# Editing a minibinder against an archaeal peptidase C39-like protein

Our target was an archaeal peptidase C39-like domain-containing protein: MTKTDISLALNSKYIPLVQKPSCCNVTCLQMILYRRGFGLFDQQELAKFFKINVGKDEVKSFNIKLDVYVATNNDEGLKTIDSEKIINQFFKEKNINLNAKAFIYSKISNLKEFLIENIKNNNDLWLEYKTHKIHGDKLIHDNVIESVKTISGKTKITLVDPYWEYKPRLDISIEDLEESISDKFGRETGFIVISKK

We began with this 82-residue minibinder: MHRLPKMREDATHDELRASAKALLEQAREALREDPGNPKLEAVIEQVEAVLFHLAAGPTPDQIRIAREYLNQALDQFYKIVS

Co-folded model of the target and the binder:
């Protein structure tokens, strides 16, 4: 190993949970809350709190009533990167001592250092990214970053994903991550960082 | 292998624990036959979490949540091995 090699992981693992349709964001929150010892939250109740838009044909996947929304006429749900306020409102309402902060790609001066610093501090890195490069389809999707490794100058990160067709865990290069949050494949995205308050 | 049924909304704590233990055994056997399968590893992790919650003197709300996640794990497991 060179003197610049790094192998960092969060102090506890995510349990890969399976999302319901349109629920990648709230399932990421489920995984975060469970890793931090708050237990298993109900995905459908989170979907209701965050007012997740579901398609008419998808509403049957839910045991509770959600607002039905026609995705073709409006953007589906709130963008995760724009959700800092409602995430913090949820934490306040549930007396959860956590803080959410949004970081869009253009506000991150060094992605590698950003990832390393947050993992060192045991902060959750809740990622929103475009799937084009990594998965070859055309979605905007959420997952969480569990670890960062730099070996012989190559940096890889471990994604834990609520859409198991993308694999529950997948290692990707930081270069692919950077392309996937930049404006290359659509709007810029980035991270919600969850930290202890 | 015997396909385990979806848990009913009125399943008891004991029924949930028994089903979770049975699924865990099936998933561990499947993983021994397909080592390193990340979906099987994820099912096992999820069922272990369900069993943890059921062993901790669960409230009715924790039982309901554990049933939902056990049913998710059942559905995913049988998609893997079918």
């Amino acid at each position: 190993m060179t003197k610049t090699d790094i192998s960092l992981a969060l102090n506890s693992k995510y349990i890969p949970l399976v999302q319901k349709p349109s629920c990648c964001n709230v399932t990421c929150l489920q995984m975060i809350l469970y890793r931090r010892g708050f237990g298993l939250f109900d995905q459908q109740e989170l979907a209701k709190f965050f007012k997740i838009n579901v398609g008419k044909d998808e509403v049957k996947s839910f045991n509770i009533k959600l607002d039905v929304y026609v995705a073709t006429n409006n953007d589906e749900g709130l963008k995760t990167i724009d959700s800092e306020k409602i995430i913090n409102q949820f934490f306040k309402e549930k007396n959860i001592n956590l803080n959410a902060k949004a970081f869009i790609y253009s506000k991150i001066s060094n992605l590698k250092e950003f990832l390393i610093e947050n993992i060192k501090n045991n902060n959750d890195l809740w990622l929103e990214y475009k799937t084009h490069k990594i998965h070859g389809d055309k979605l905007i999707h959420d997952n969480v970053i569990e670890s960062v490794k730099t070996i012989s100058g190559k940096t890889k990160i471990t994604l834990v994903d609520p859409y198991w067709e993308y694999k529950p865990r997948l290692d990707i290069s930081i270069e692919d991550l950077e392309e996937s949050i930049s404006d290359k494949f659509g709007r810029e995205t980035g991270f919600i960082v969850i930290s202890k308050k | 292998m015997h396909r385990l049924p979806k848990m009913r909304e009125d399943a008891t704590h004991d029924e949930l624990r028994a089903s979770a233990k049975a699924l865990l055994e099936q998933a561990r056997e499947a993983l021994r036959e397909d080592p390193g399968n990340p979906k099987l590893e994820a099912v096992i992790e999820q069922v272990e979490a369900v069993l943890f919650h059921l062993a901790a003197g669960p409230t009715p709300d924790q039982i309901r949540i554990a049933r939902e996640y056990l049913n998710q794990a059942l559905d995913q497991f049988y998609k893997i091995v079918s």

The site consisted mostly of target loops, with nonpolar I15, P16, L17, V18, L40, W164 and P168, charged D42 and R169, and a helix supplying Q30 and Y34. The binder met it with helices 2 and 3. Structures and binding changes alike came from computer prediction, not from the lab. Each mutant was built on the best design so far and compared with it, and only improvements were carried forward.

## 1. Q76Y

Let's start on helix 3, where binder Q76 rested against target V18 and W164. With tyrosine there, predicted affinity fell sharply. The ring met W164 and hydrogen-bonded to its backbone, but left V18, while binder V43 lost W164. In these surroundings, the bond may not have repaid the lost packing.

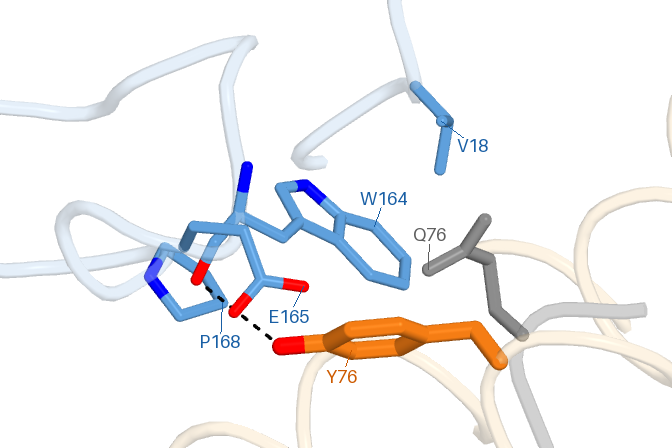
Q76Y, with the old side chain gray, the new one orange, and target V18, W164, E165 and P168 blue. These views use one predicted model apiece and draw its polar contacts as dashes; only those that persist from model to model count as bonds in the text.

## 2. A49N

On helix 2, binder A49 nestled against target I15 and Y34. Asparagine was predicted to weaken binding greatly, and the binder could not be placed reliably. A larger, polar group probably fitted this snug spot poorly.

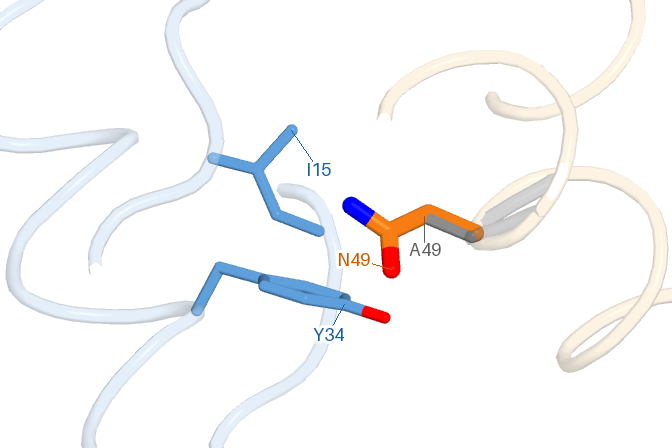
A49N laid onto the earlier pose, beside target I15 and Y34.

## 3. H53M

One turn along, binder H53 leaned on target L40. Methionine was computed to be highly unfavorable. It might seem a natural partner for leucine, but no dependable pose emerged to explain the result.

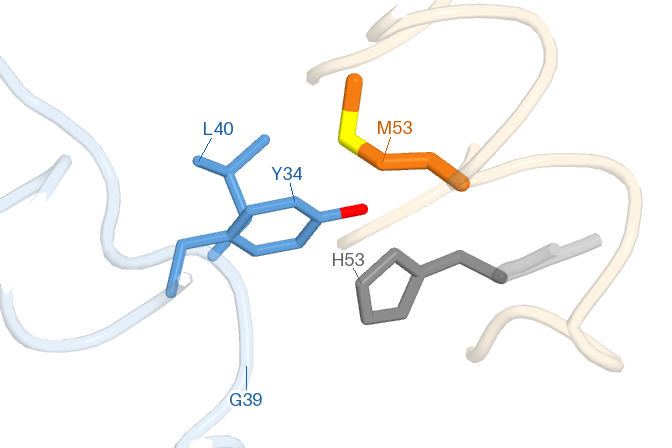
H53M with target Y34, G39 and L40.

## 4. P38I+K39R+A42E+H53N

All four positions lay on helix 2. Binder P38 grazed target P168, and K39 packed against it; binder A42 met target P16, W164 and P168, and H53 met target L40. Predicted binding was reduced. The binder sat differently, with N53 hydrogen-bonded to the backbone of target V18, E42 brushing target K13, and I38 and R39 lacking steady partners. We couldn't blame any single edit.

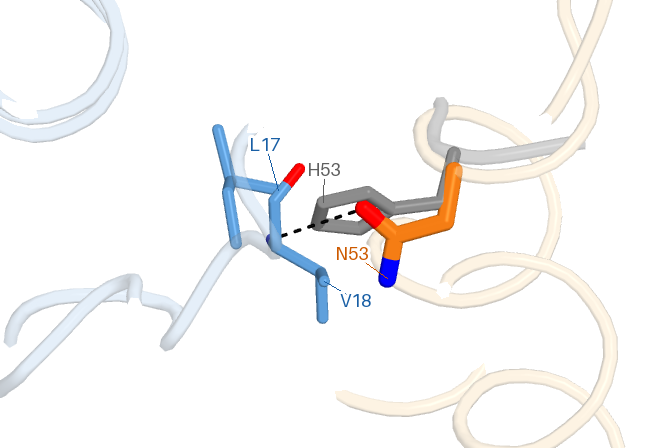
H53N near target L17 and V18, with the old binder laid onto the new pose.

## 5. R64Q

Binder R64, on helix 3, formed salt bridges with the target's D42 and E45. With glutamine, the modelled interface deteriorated. Q64 found no lasting partner, and binder Q46 lost target L17. Removing the positive charge was the likely cost.

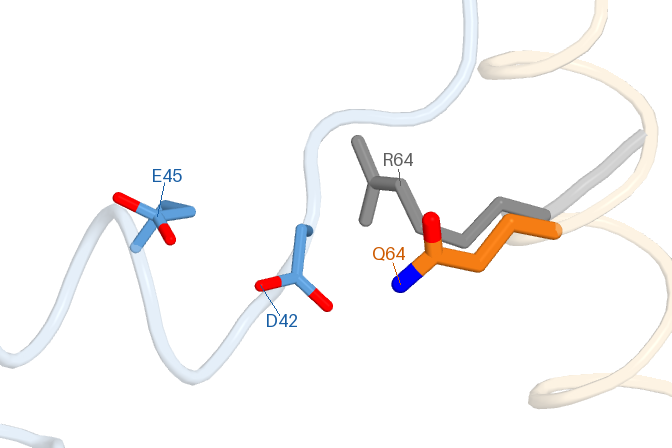
R64Q with target D42 and E45.

## 6. P38D

Now back to binder P38, which only skimmed target P168. Aspartate was predicted to strengthen binding, and it was kept. D38 lightly touched target K167, P168 and R169, so attraction to the two basic residues plausibly helped.

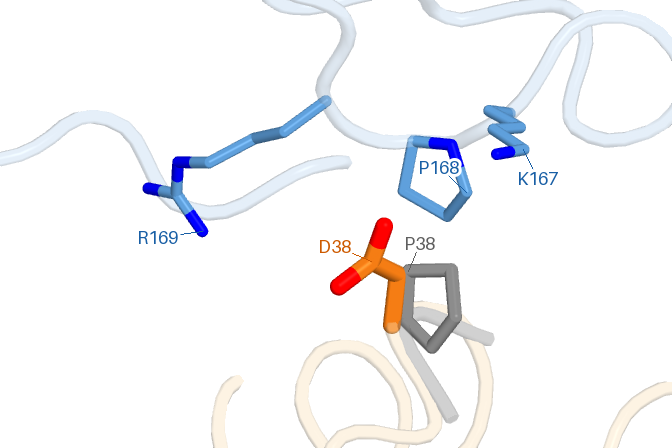
P38D with target K167, P168 and R169.

## 7. H53E

Here binder H53, lying against target L40, became glutamate. Predicted affinity rose, and the edit joined the best design so far. E53 retained L40 and also reached target Y34. Perhaps a carboxylate suited the tyrosine's polar edge in a way methionine had not.

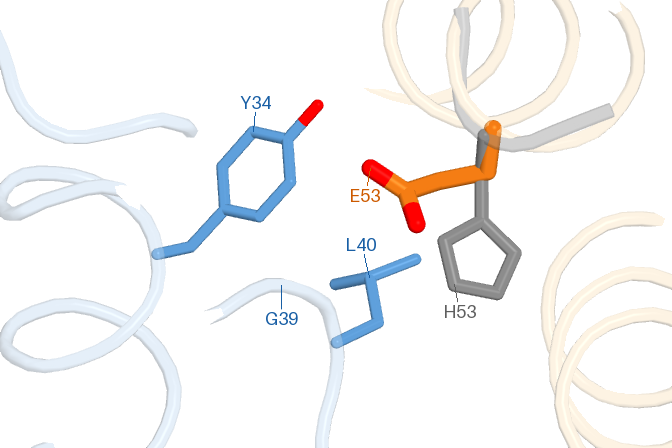
H53E with target Y34, G39 and L40.

## 8. A42D

Binder A42 sat among target P16, W164 and P168. With aspartate, the modelled interface deteriorated severely, leaving no trustworthy pose. Burying a charge among three rings was presumably too costly.

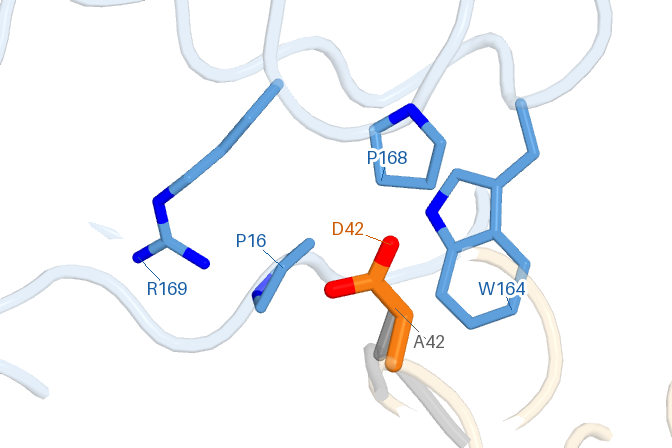
A42D with target P16, W164, P168 and R169.

## 9. F52L

Binder F52, on helix 2, made only glancing contact with target Y34. Predicted binding was essentially unchanged by leucine, so F52 stayed. L52 touched Y34 just as lightly, suggesting a peripheral position.

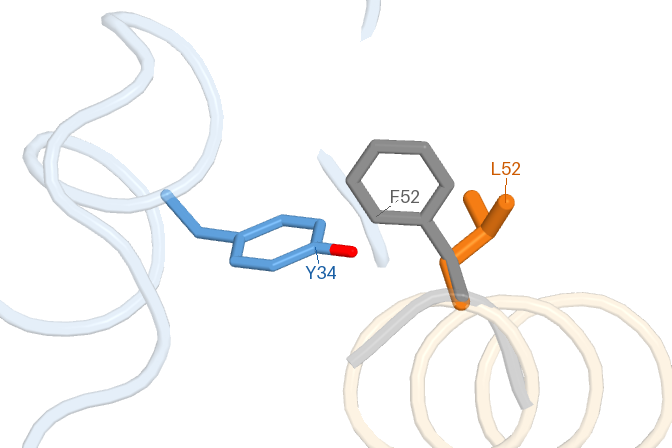
F52L with target Y34.

## 10. A49V

At this stage, binder A49 rested on target Y34. Valine was predicted to weaken binding. Yet it touched both I15 and Y34, and binder E9 and Y69 gained polar links to target K65 and Q43, respectively. Meanwhile, binder E45 lost target P16 and binder E53 lost Y34, so even modest extra bulk may have nudged helix 2 aside.

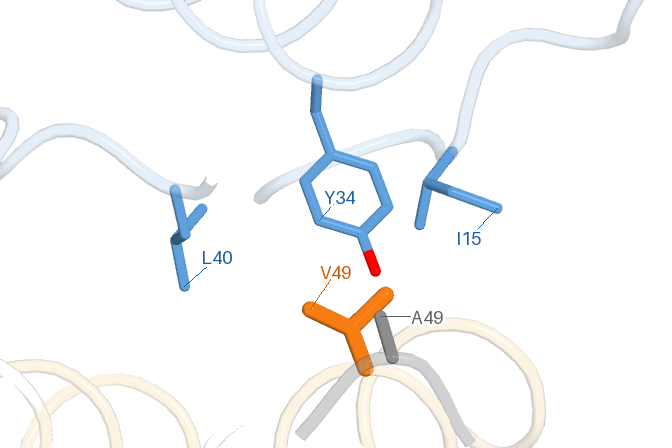
A49V with target I15, Y34 and L40.

## 11. E45L+F52I+Q72F+Q76L

On helix 2, binder E45 lay against target I15 and P16 and formed a salt bridge with R169, while F52 grazed target Y34. On helix 3, binder Q72 hydrogen-bonded to the backbone of target V18, and Q76 met target V18 and W164. Predicted affinity fell steeply. L45 kept only P16, F72 lay against target V18 and K20, and I52 and L76 retained their partners. Losing the salt bridge and backbone bond probably hurt, though no edit was isolated.

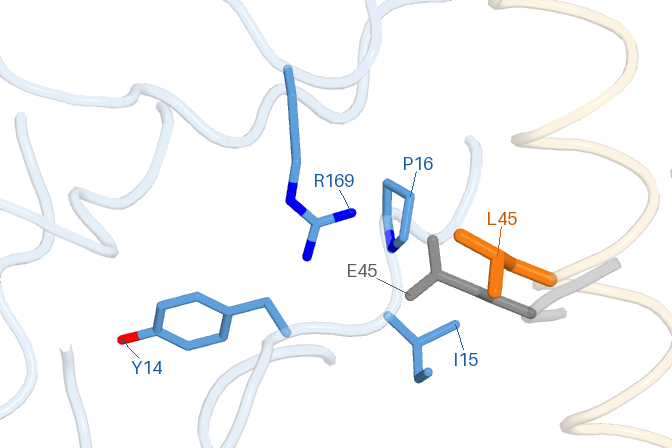
E45L with target Y14, I15, P16 and R169.

## 12. Q46M

Binder Q46, midway along helix 2, touched target L17. Methionine was computed to be favorable and was carried forward. It reached target V18 and W164, a nonpolar patch that likely suited its flexible, greasy chain. Binder E53 also gained a hydrogen bond to target Y34, and binder E68 no longer sat near the like charge of target D42.

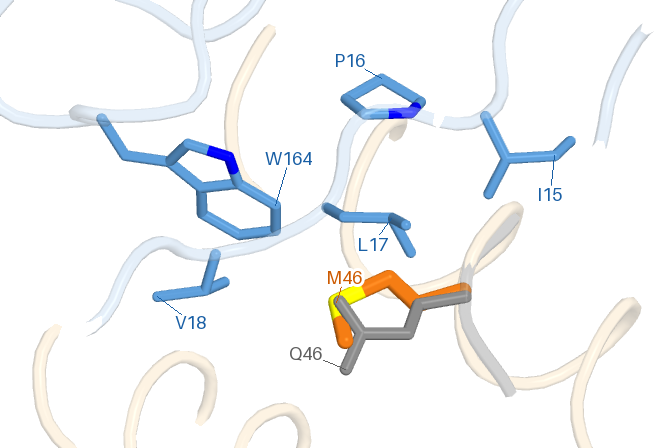
Q46M with target I15, P16, L17, V18 and W164.

## 13. E68Y

Binder E68, on helix 3, now formed a salt bridge with target K20. With tyrosine, predicted binding was reduced. The ring found no stable contact in this mutant, so the bridge was apparently lost without compensation.

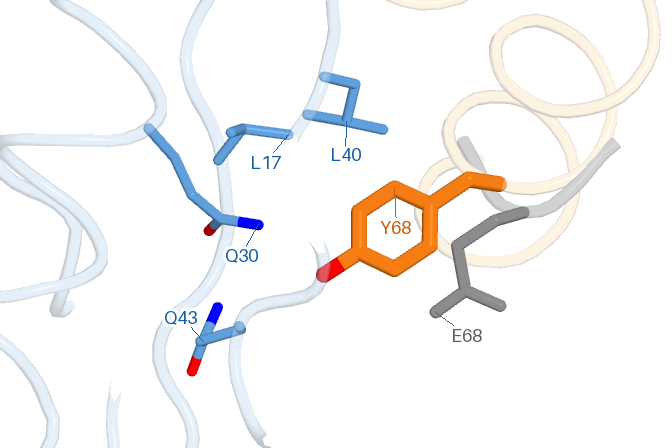
E68Y near target L17, Q30, L40 and Q43, with the old binder laid onto the new pose.

## 14. A49G+I65L+E68I+Y69P

Binder A49 touched target I15 and Y34. On helix 3, I65 covered target L40, F41 and D42, E68 paired with target K20, and Y69 lay on target L17 and L40 while hydrogen-bonding to Q30. The combination was computed to be very unfavorable. G49 merely brushed Y34, I68 had no steady partner, and L65 and P69 kept only L40. Proline and glycine may have destabilized the helices, but we couldn't separate the effects.

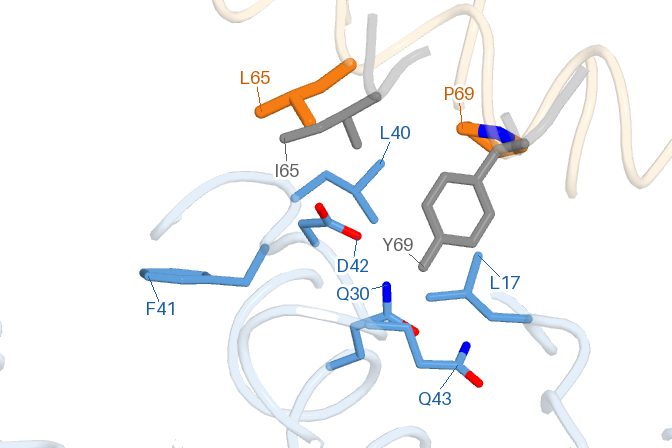
Y69P and I65L with target L17, Q30, L40, F41, D42 and Q43.

## 15. A42F+E45Q+A49K+I65W

Recall that binder A42 and A49 sat against target rings, E45 paired with target R169, and I65 covered target L40 through D42. Predicted affinity fell dramatically, and no reliable placement was found. Crowding from three enlarged side chains was one possible cause.

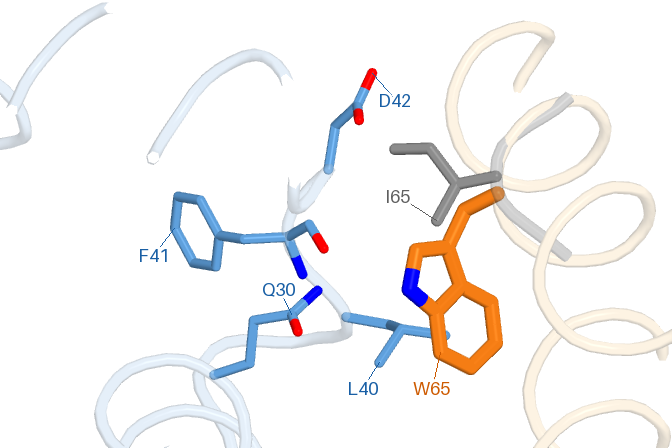
I65W laid onto the earlier pose, beside target Q30, L40, F41 and D42.

## 16. Q62N+E68Y+Q72N+Q76Y

Along helix 3, binder Q62 had no regular partner, E68 paired with target K20, Q72 touched target V18, and Q76 met target V18 and W164. The modelled interface improved, and all four edits were kept.

The pose shifted. Y68 now lay against target L17, L40 and D42, hydrogen-bonding to Q30 and the backbone of Q43. N72 met L17 and V18 and bonded to the V18 backbone, Y76 covered V18 and W164, and N62 remained free. Binder D38 also gained a salt bridge to target K167. Notice that each tyrosine had been unfavorable alone. The shift may have let both fit, but the credit belonged to the whole set.

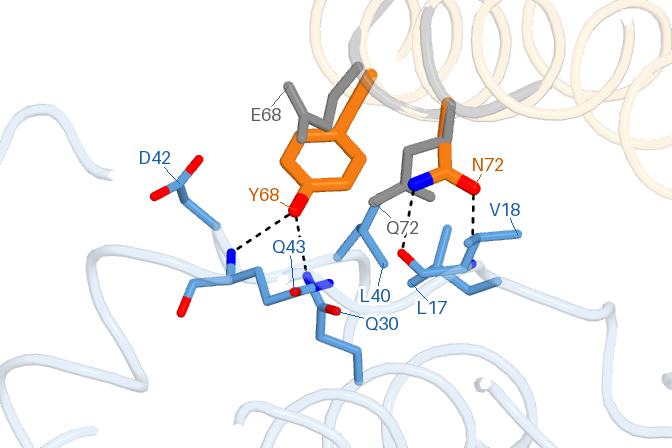
E68Y and Q72N near target L17, V18, Q30, L40, D42 and Q43, with the old binder laid onto the new pose.

## 17. E45Q

Binder E45 still touched target P16 and formed its salt bridge with target R169. With glutamine, predicted binding was greatly reduced. Q45 met target I15 and P16 and hydrogen-bonded to R169, but binder D38 lost its bridge to target K167, and binder I65 lost target Y34. Since the side chain's shape hardly changed, its charge was probably what mattered.

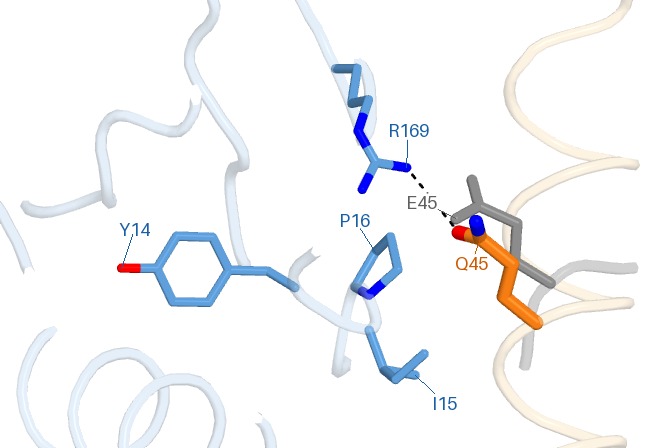
E45Q with target Y14, I15, P16 and R169.

## What the predictions favored

The best design overall was mutant 16, carrying P38D+Q46M+H53E+Q62N+E68Y+Q72N+Q76Y. Its interface was confidently modelled, and predicted binding was greatly improved over the start.

Here is its sequence: MHRLPKMREDATHDELRASAKALLEQAREALREDPGNDKLEAVIEMVEAVLFELAAGPTPDNIRIARYYLNNALDYFYKIVS

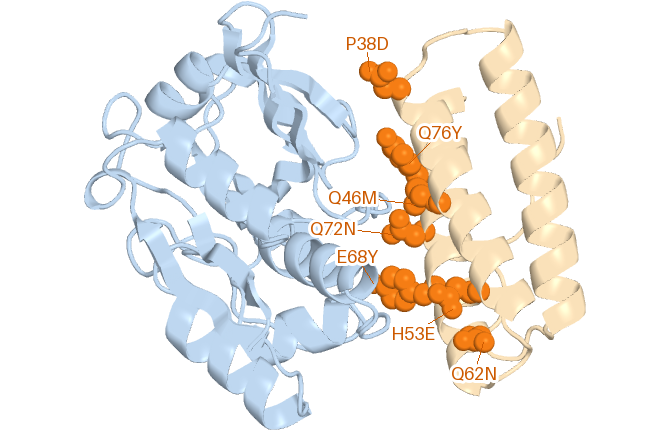
The final complex, with the target pale blue, the binder pale orange, and side chains that differ from the start as orange spheres.

So what did this target want? On binder helix 2, the predictions favored acidic D38 and E45 facing target K167 and R169, and glutamate at 53 beside target Y34. Between them, they favored nonpolar methionine at 46 and small alanines at 42 and 49, close against target I15, P16 and P168.

On helix 3, they favored I65, Y68 and Y69 around target L40, with the tyrosines also covering target L17 and making hydrogen bonds. Arginine was preferred to glutamine at 64, while N72 bonded to the backbone of target V18 and Y76 rested on target V18 and W164.

The predictions argued against neutralizing binder position 45, adding bulk or charge at 42 or 49, and putting methionine at 53. And they favored tyrosines at 68 and 76 only within the combined helix 3 change, so an edit that disappoints alone can still be worth trying in company.